# A minibinder for a Kouleothrix response regulator

The target was a response regulator from Kouleothrix sp.

Target sequence: MSMILVVEDDPMNRDMLVRRLIWEGYQVITAINGAQAVELACDQHPDLILMDVGIPVLNGWQATRQLKSHPLAGDIPIIILTAYALSEDRLASLDSGCDDYETKPINFSQLLEKMKRCLALKQSAQRRAKV

Starting binder: PSPLEKPEEALHQMFQSAKEMAKSPLVSEKLKKEFEEIEKEFEEVKNQYFDFMDKYGYKEGSDEGKKILKKMFDVLEKYKDLMDKMIEEKKKQ

Predicted structure:
Amino acid sequence: MSMILVVEDDPMNRDMLVRRLIWEGYQVITAINGAQAVELACDQHPDLILMDVGIPVLNGWQATRQLKSHPLAGDIPIIILTAYALSEDRLASLDSGCDDYETKPINFSQLLEKMKRCLALKQSAQRRAKV
Amino acid sequence: PSPLEKPEEALHQMFQSAKEMAKSPLVSEKLKKEFEEIEKEFEEVKNQYFDFMDKYGYKEGSDEGKKILKKMFDVLEKYKDLMDKMIEEKKKQ
């Protein structure tokens, strides 16, 4: 069972994401800001992170960059959730080092497909590194 | 950004997730009917929200705006409770 870290400061959106992901068969942990996300990623080692850009303290792009450079968490796939569909924000998401992104409103079929792909790529990389 | 933007976003997303979950054969007819009742309530709140915004625009702190917010939160809680029930039914299978 894969464990997902959901980083979302709005309690209503967070409650929705958690319930949908549990329904889909995931274990879910949550953070409400970027600093907490970094802490939990290092302490709990989630298999994937869903990162809302608009979180306080350390925004989602900054948190993604920190996680990707972190010696303990740098291999965790990160999907950014953004309200910003403009090309500038797409470039900022890519510059953060994220593995993929999804624009709001969330298309769950699309998001779930991206999550499965990211998890599968992580598993393949871990098998090759062990061998 | 409007103080109704986050509740409206959450309510729409919750509805879409609950709708997709309710299509599953793992969900009882009782809970599918419960979804249909909440859907009627959601449509009513949505119509009230759009009528208010079309006529007046949102006024922060207005009595009418506060009533709409409360209705949005009430429906959102009903979807949350329904999703919890559907998750529980799936676990028992």
């Amino acid at each position: 069972m894969s464990m997902i870290l959901v980083v979302e400061d709005d309690p209503m959106n967070r409650d929705m994401l958690v319930r949908r992901l549990i329904w889909e068969g995931y274990q879910v942990i949550t953070a409400i800001n970027g600093a907490q996300a970094v802490e939990l990623a290092c302490d709990q080692h989630p298999d994937l992170i869903l990162m809302d850009v608009g979180i306080p303290v350390l925004n989602g792009w900054q948190a993604t960059r920190q996680l990707k450079s972190h010696p303990l968490a740098g291999d965790i796939p990160i999907i950014i959730l953004t309200a910003y569909a403009l090309s500038e924000d797409r470039l900022a998401s890519l510059d953060s080092g994220c593995d993929d992104y999804e624009t709001k409103p969330i298309n769950f079929s699309q998001l779930l497909e991206k999550m499965k792909r990211c998890l599968a790529l992580k598993q393949s990389a871990q098998r090759r590194a062990k061998v | 950004p409007s103080p109704l933007e986050k509740p409206e976003e959450a309510l729409h997303q919750m509805f879409q997730s609950a709708k997709e979950m309710a299509k599953s054969p793992l969900v009882s007819e009782k809970l599918k009917k419960e979804f249909e009742e909440i859907e009627k309530e959601f449509e009513e709140v949505k119509n009230q929200y759009f009528d208010f915004m079309d006529k007046y625009g949102y006024k922060e702190g207005s009595d009418e705006g506060k009533k709409i917010l409360k209705k949005m939160f009430d429906v959102l809680e009903k979807y949350k409770d329904l999703m919890d029930k559907m998750i529980e039914e799936k676990k028992k299978q």

Every structure and binding outcome described here came from prediction, and none was measured.

## Contacts at the target's Met12 and Trp23

The first variant changed the binder's proline 7 to valine, and predicted binding was enhanced. Pro7, in the first helix, had rested against the target's Met12, and Val7 did the same. Valine's branched hydrocarbon side chain may have fitted the methionine better, although the unchanged contact left the cause open. This variant became the reference, the design on which further replacements were made and against which they were judged.

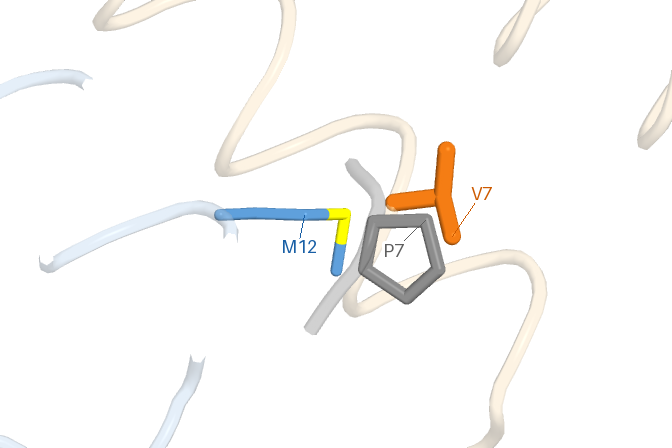
Proline 7 to valine beside the target's Met12, with the old side chain in gray, the new one in orange and target residues in blue. Only one of the repeated predictions is pictured each time, with dashes for its possible hydrogen bonds; the discussion ignores those that don't recur across predictions.

With methionine 21 changed to tyrosine, the binder was expected to bind far less tightly. Met21, also in the first helix, had lain against the target's Arg20 and Trp23, whereas the variant could not be placed reliably on the target. A rigid ring may have been too bulky for a space occupied by a slender, flexible chain. Met21 was retained.

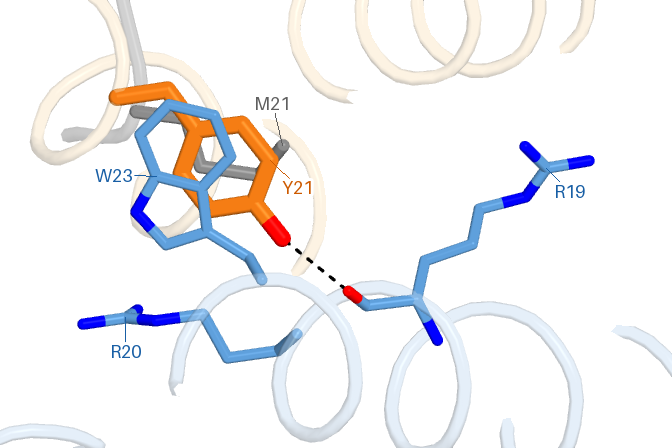
Methionine 21 to tyrosine, with the target's Arg19, Arg20 and Trp23.

Changing leucine 76 to histidine likely made the binder a tighter one in the model. Leu76, in the third helix, had touched only Met12 of the target. His76 kept that contact and also packed against the target's Asp15 and hydrogen-bonded to it, while the binder's Lys80 gave up its salt bridge to that aspartate. Histidine offers both a flat surface and a hydrogen-bond donor, which plausibly suited a spot between a nonpolar and an acidic residue. The design carrying Val7 and His76 became the reference.

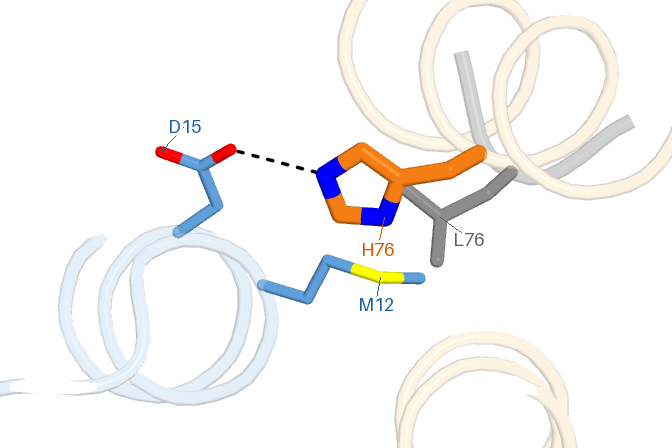
Leucine 76 to histidine, with the target's Met12 and Asp15.

When methionine 21 was changed to leucine, predicted binding was reduced. Leu21 still met the target's Arg20 and Trp23, but the binder's Ser17, Glu20 and Ser24 lost their packing against the target. New contacts, from the binder's Leu26 to Trp23 and its Lys80 to Asp15, did not compensate. Since leucine is also hydrophobic, methionine's unbranched shape seemed to matter, and the replacement was discarded.

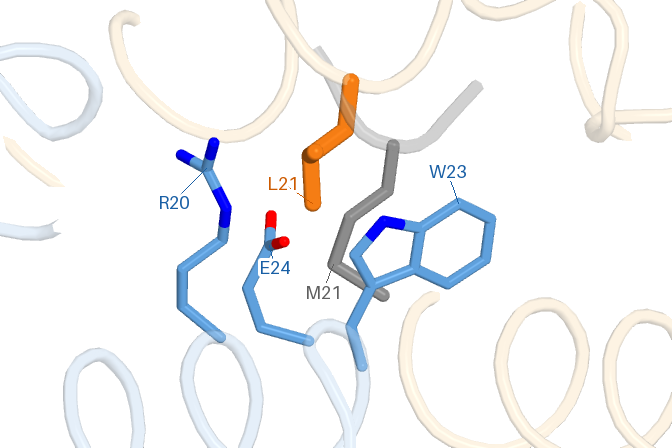
Methionine 21 to leucine, with the target's Arg20, Trp23 and Glu24.

## Along the target helix from Met12 to Trp23

With isoleucine 87 changed to glutamate, much weaker binding was expected. Ile87, in the third helix, had nestled against the target's Arg19, Ile22 and Trp23, and without it no dependable complex emerged. Although glutamate can pair with arginine, burying a charge against isoleucine and tryptophan was probably too costly. The reference kept Ile87.

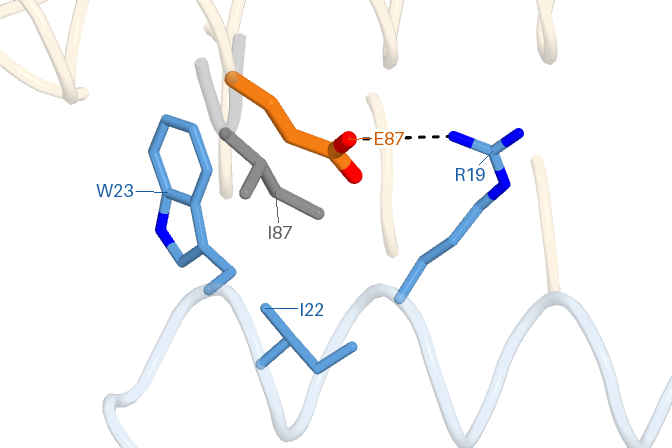
Isoleucine 87 to glutamate, with the target's Arg19, Ile22 and Trp23.

Changing histidine 76 to tyrosine likely loosened the modelled binding. Tyr76 still touched the target's Met12 and hydrogen-bonded to Asp15, but no longer packed against the aspartate. The binder's Ser17, Glu20 and Phe73 lost packing contacts, while its Gln13 and Met14 gained interactions. A hydrogen bond alone was therefore insufficient, perhaps because the longer side chain shifted the fit. His76 stayed.

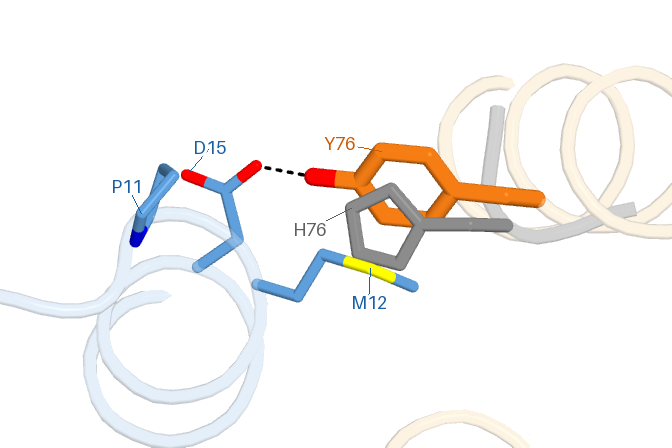
Histidine 76 to tyrosine, with the target's Pro11, Met12 and Asp15.

After methionine 21 was changed to glutamine, predicted binding fell sharply. The methionine's packing against the target's Arg20 and Trp23 gave way to a complex too uncertain to interpret. Glutamine is similar in length and also flexible, but ends in a polar amide. Together with tyrosine and leucine, it suggested that the site needed both a nonpolar surface and a slim shape. The reference was unchanged.

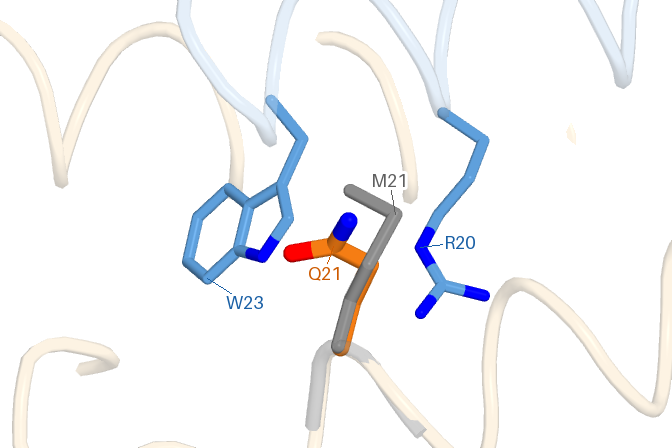
Methionine 21 to glutamine, laid onto the reference pose, with the target's Arg20 and Trp23.

With methionine 83 changed to tryptophan, the binder was expected to hold the target far less tightly. Met83, in the third helix, had leaned on the target's Arg19, and Trp83 reached Arg20 and Trp23 as well. The binder's Leu26 also gained a contact, but its Glu20, Ser24 and Asp84 lost their packing. The large indole may have pushed neighbors out of position, so that a wider reach gave a poorer fit. It was not adopted.

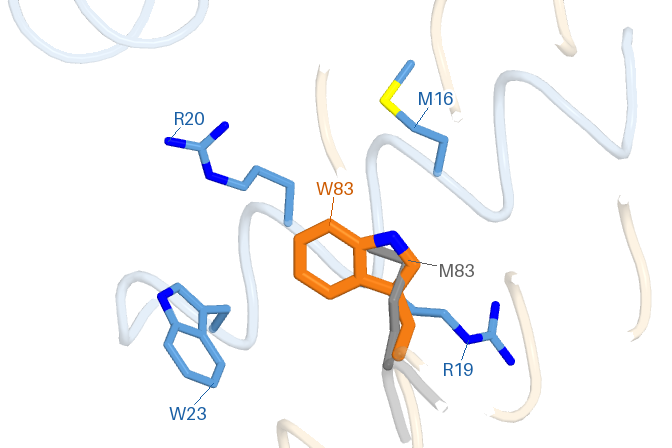
Methionine 83 to tryptophan, with the target's Met16, Arg19, Arg20 and Trp23.

Changing lysine 80 to glutamine likely gave a looser binder, according to the prediction. Lys80, in the third helix, had packed against the target's Asp15 and Arg19, close to the arginine's like charge. Gln80 removed that potential repulsion, still touched Arg19 and hydrogen-bonded to Asp15. However, it no longer packed against Asp15, and the binder's Ser17, Glu20 and Phe73 lost packing, despite gains at Gln13 and Met14. Lysine's reach or its charge near the aspartate may have been worth more, and it was kept.

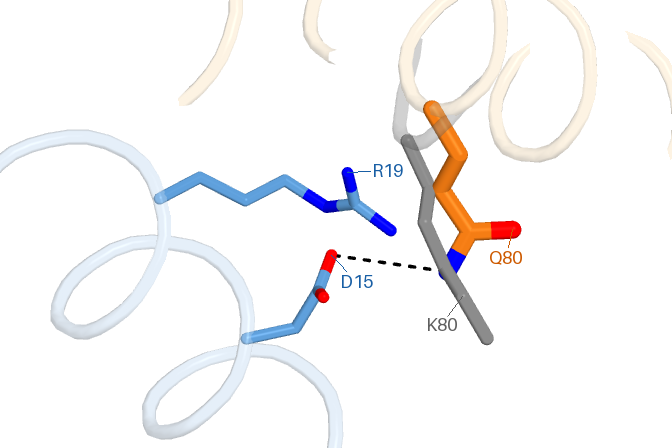
Lysine 80 to glutamine, with the target's Asp15 and Arg19.

## Around the target's Trp23

With lysine 90 changed to aspartate, predicted binding was greatly reduced. Lys90, late in the third helix, had lain along the target's Trp23 and hydrogen-bonded to its backbone. No trustworthy arrangement was found for the variant. Aspartate is short and negatively charged, and presumably could neither cover the ring nor donate a hydrogen bond to a backbone carbonyl. Lys90 remained.

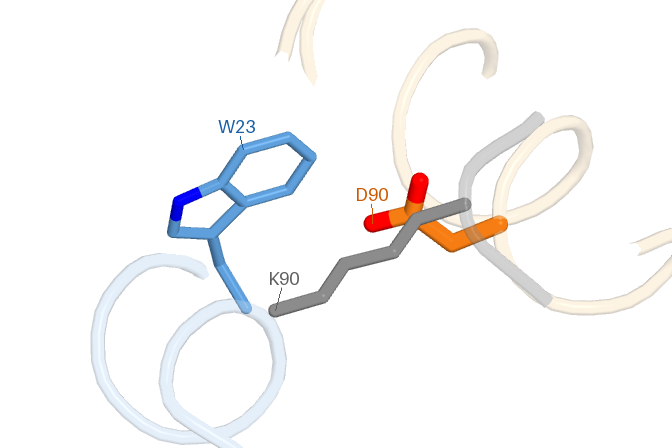
Lysine 90 to aspartate, laid onto the reference pose, with the target's Trp23.

With serine 24 changed to valine, binding was expected to be much looser. Both residues touched the target's Trp23 from the loop after the first helix, but in the variant the binder's Val27 left that ring and its Glu20 stopped packing against the target's Arg20. New salt bridges, from the binder's Lys6 and Glu9 to the target's Asp9 and Lys104 respectively, did not make up the loss, nor did a hydrogen bond from the binder's Gln13. The branched valine may have distorted the loop, and it was rejected.

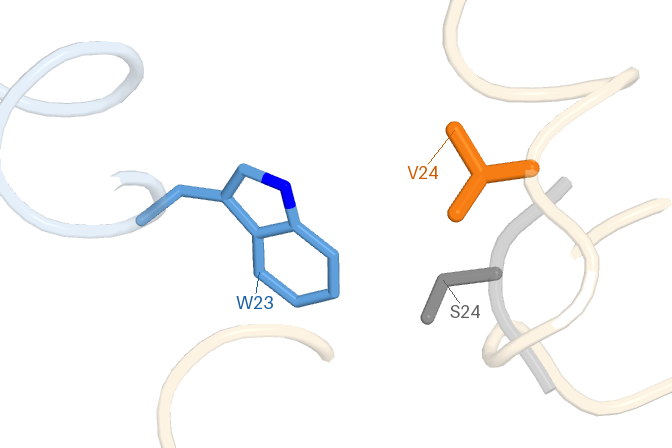
Serine 24 to valine, with the target's Trp23.

Changing isoleucine 87 to histidine likely made a far weaker binder in the model. Where Ile87 had fitted against the target's Arg19, Ile22 and Trp23, the variant yielded no reliable binding geometry. Histidine and glutamate differ in shape and charge but are both polar, so the position appeared to need an aliphatic side chain. Ile87 was again retained.

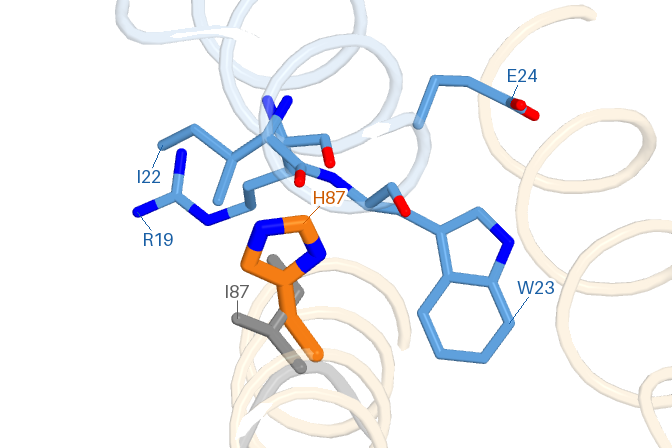
Isoleucine 87 to histidine, laid onto the reference pose, with the target's Arg19, Ile22, Trp23 and Glu24.

## The binder's first helix

When glutamine 13 was changed to histidine, predicted binding dropped steeply. Gln13 had touched the target's Met16 and Pro105. His13 kept both, and also packed against the target's Ile106 and hydrogen-bonded to its backbone. Elsewhere, the binder's Met14 and Lys80 gained interactions, but its Glu20 and Asp84 lost packing against the target's arginines. The stiffer ring may have tilted the binder, although the contacts did not clearly account for so large a decline. Gln13 stayed.

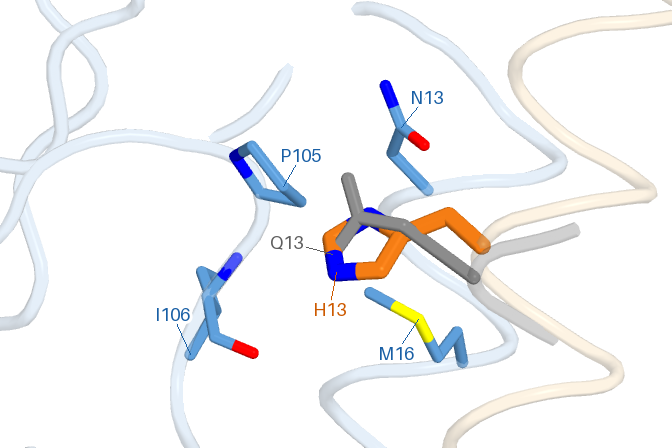
Glutamine 13 to histidine, with the target's Asn13, Met16, Pro105 and Ile106.

With methionine 14 changed to alanine, the binder was expected to bind about as tightly as the reference. Ala14 still touched the target's Met16, while the binder's Gln13 gained a hydrogen bond to the backbone of the target's Ile106 and its Lys80 a salt bridge to Asp15. The outer part of the methionine thus seemed dispensable. Lacking a clear advantage, the replacement was not carried forward.

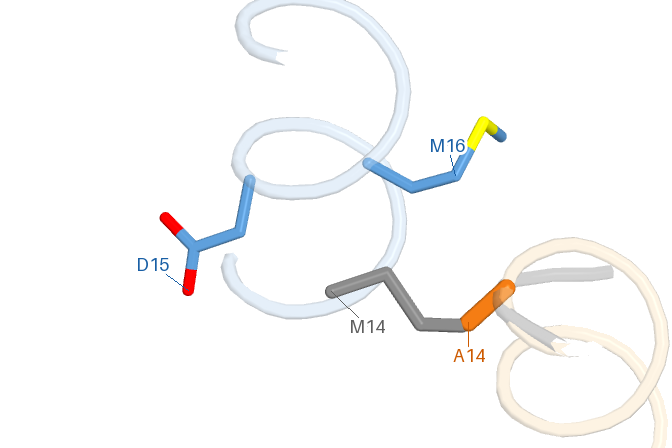
Methionine 14 to alanine, with the target's Asp15 and Met16.

Changing glutamate 20 to glutamine likely weakened the modelled binding a great deal. The binder's Glu20 had packed against the target's Arg20 and formed a salt bridge with it, whereas Gln20 made only a hydrogen bond. The binder's Ser17 and Asp84 also lost packing, though its Lys80 paired with the target's Asp15. Because glutamate and glutamine are almost the same size, the negative charge was the probable difference. Glu20 was kept.

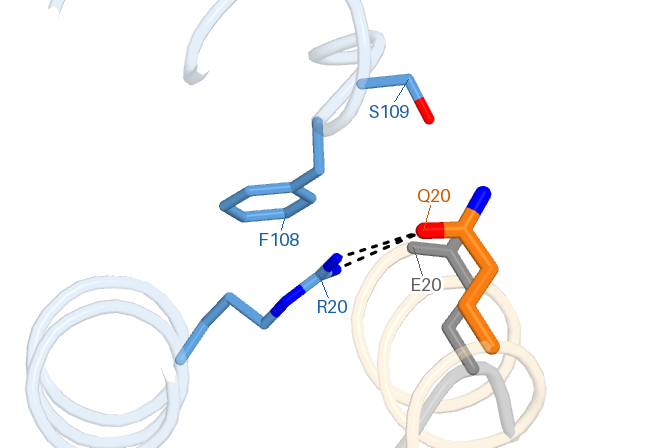
Glutamate 20 to glutamine, with the target's Arg20, Phe108 and Ser109.

## The binder's third helix and loop

With phenylalanine 73 changed to serine, predicted binding was reduced. Phe73, in the third helix, had covered the target's Met12, but Ser73 made no lasting contact with the target. The binder's Ser17, Glu20 and His76 lost packing contacts, while its Gln13 and Lys80 gained polar ones. The small hydroxyl side chain probably left the methionine less well enclosed, and the reference kept Phe73.

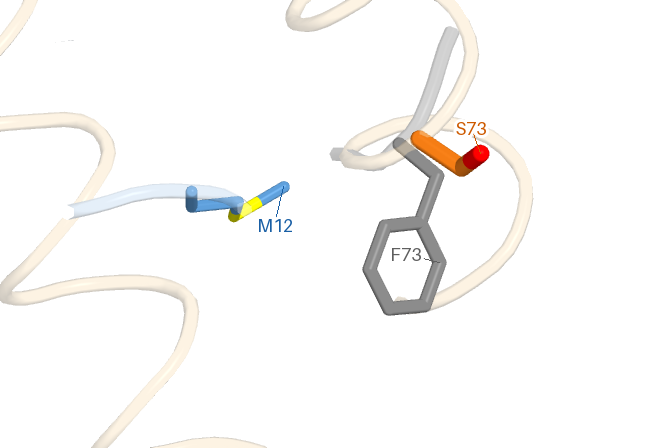
Phenylalanine 73 to serine, with the target's Met12.

With leucine 26 changed to lysine, the binder was expected to bind less tightly. Leu26, in the loop, had only grazed the target's Trp23, and Lys26 found no consistent partner, although the binder's Lys80 regained its salt bridge to the target's Asp15. These small changes did not readily explain the result. Leucine may have helped to shield the ring or steady the loop, and it remained.

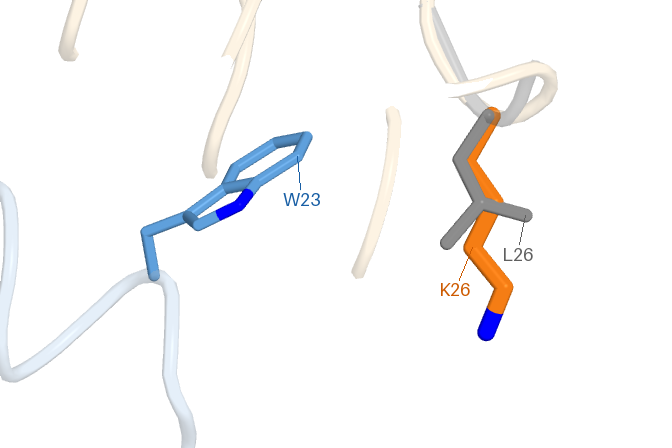
Leucine 26 to lysine, with the target's Trp23.

Changing lysine 80 to proline likely left the binder looser in the prediction. Pro80 touched the target's Arg19 and formed a backbone hydrogen bond with it, but lost lysine's packing against the target's Asp15, as did the binder's His76. Proline can also strain a helix. As with glutamine, removing the like charge beside Arg19 brought no net benefit, perhaps because packing on Asp15 went with it. Lys80 was retained.

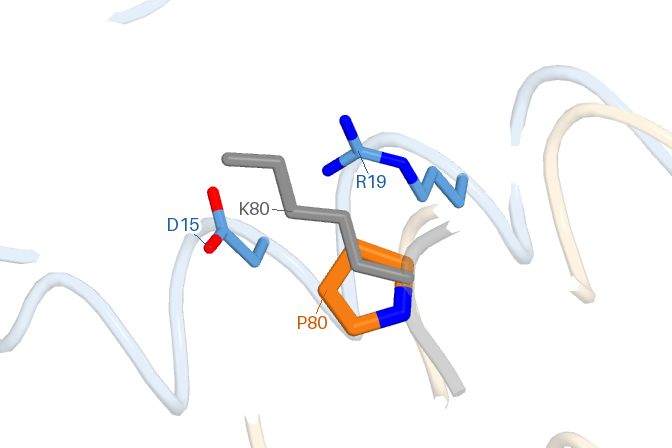
Lysine 80 to proline, with the target's Asp15 and Arg19.

## The interface as a whole

The best design combined proline 7 to valine with leucine 76 to histidine. Its interface was modelled with confidence, and it was predicted to bind far better than the starting binder.

Final binder: PSPLEKVEEALHQMFQSAKEMAKSPLVSEKLKKEFEEIEKEFEEVKNQYFDFMDKYGYKEGSDEGKKILKKMFDVHEKYKDLMDKMIEEKKKQ

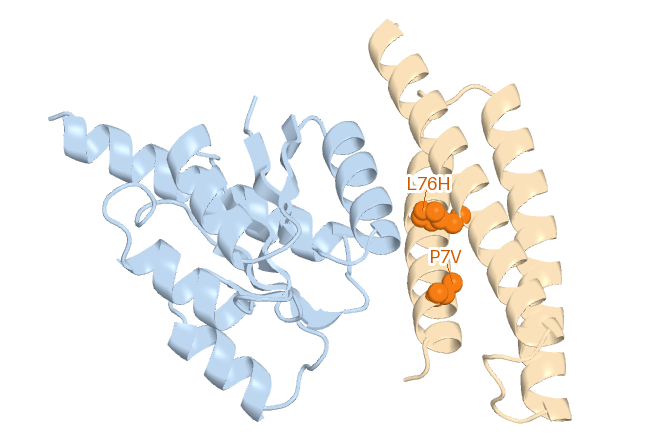
The final complex, with the target in pale blue, the binder in pale orange and the side chains that differ from the start as orange spheres.

The predictions favored a binder that covered the target's helical face from Met12 to Trp23. Around Met12, they preferred nonpolar side chains at binder positions 7 and 73, here valine and phenylalanine, with a compact histidine at 76 that also hydrogen-bonded to the target's Asp15. Around Trp23, they favored a slender methionine at 21, a small serine at 24, a hydrophobic leucine at 26, an aliphatic isoleucine at 87 and a long lysine at 90 that reached the target's backbone.

Between these patches, the models favored a negative charge at binder position 20, opposite the target's Arg20. Beside the target's Arg19 they preferred lysine at 80 and methionine at 83, while the binder's Asp84 supplied a salt bridge that was never tested by replacement. Near the target's Met16, glutamine was preferred to histidine at 13, and position 14 tolerated alanine.

The predictions argued against polar residues at 21 and 87, bulky rings at 21, 76 and 83, branching at 21 and 24, and loss of the native charge at 20, 80 or 90. Additional contacts were no guarantee of improvement, and were often outweighed when the existing packing around the target's Arg19, Arg20 and Trp23 was disturbed.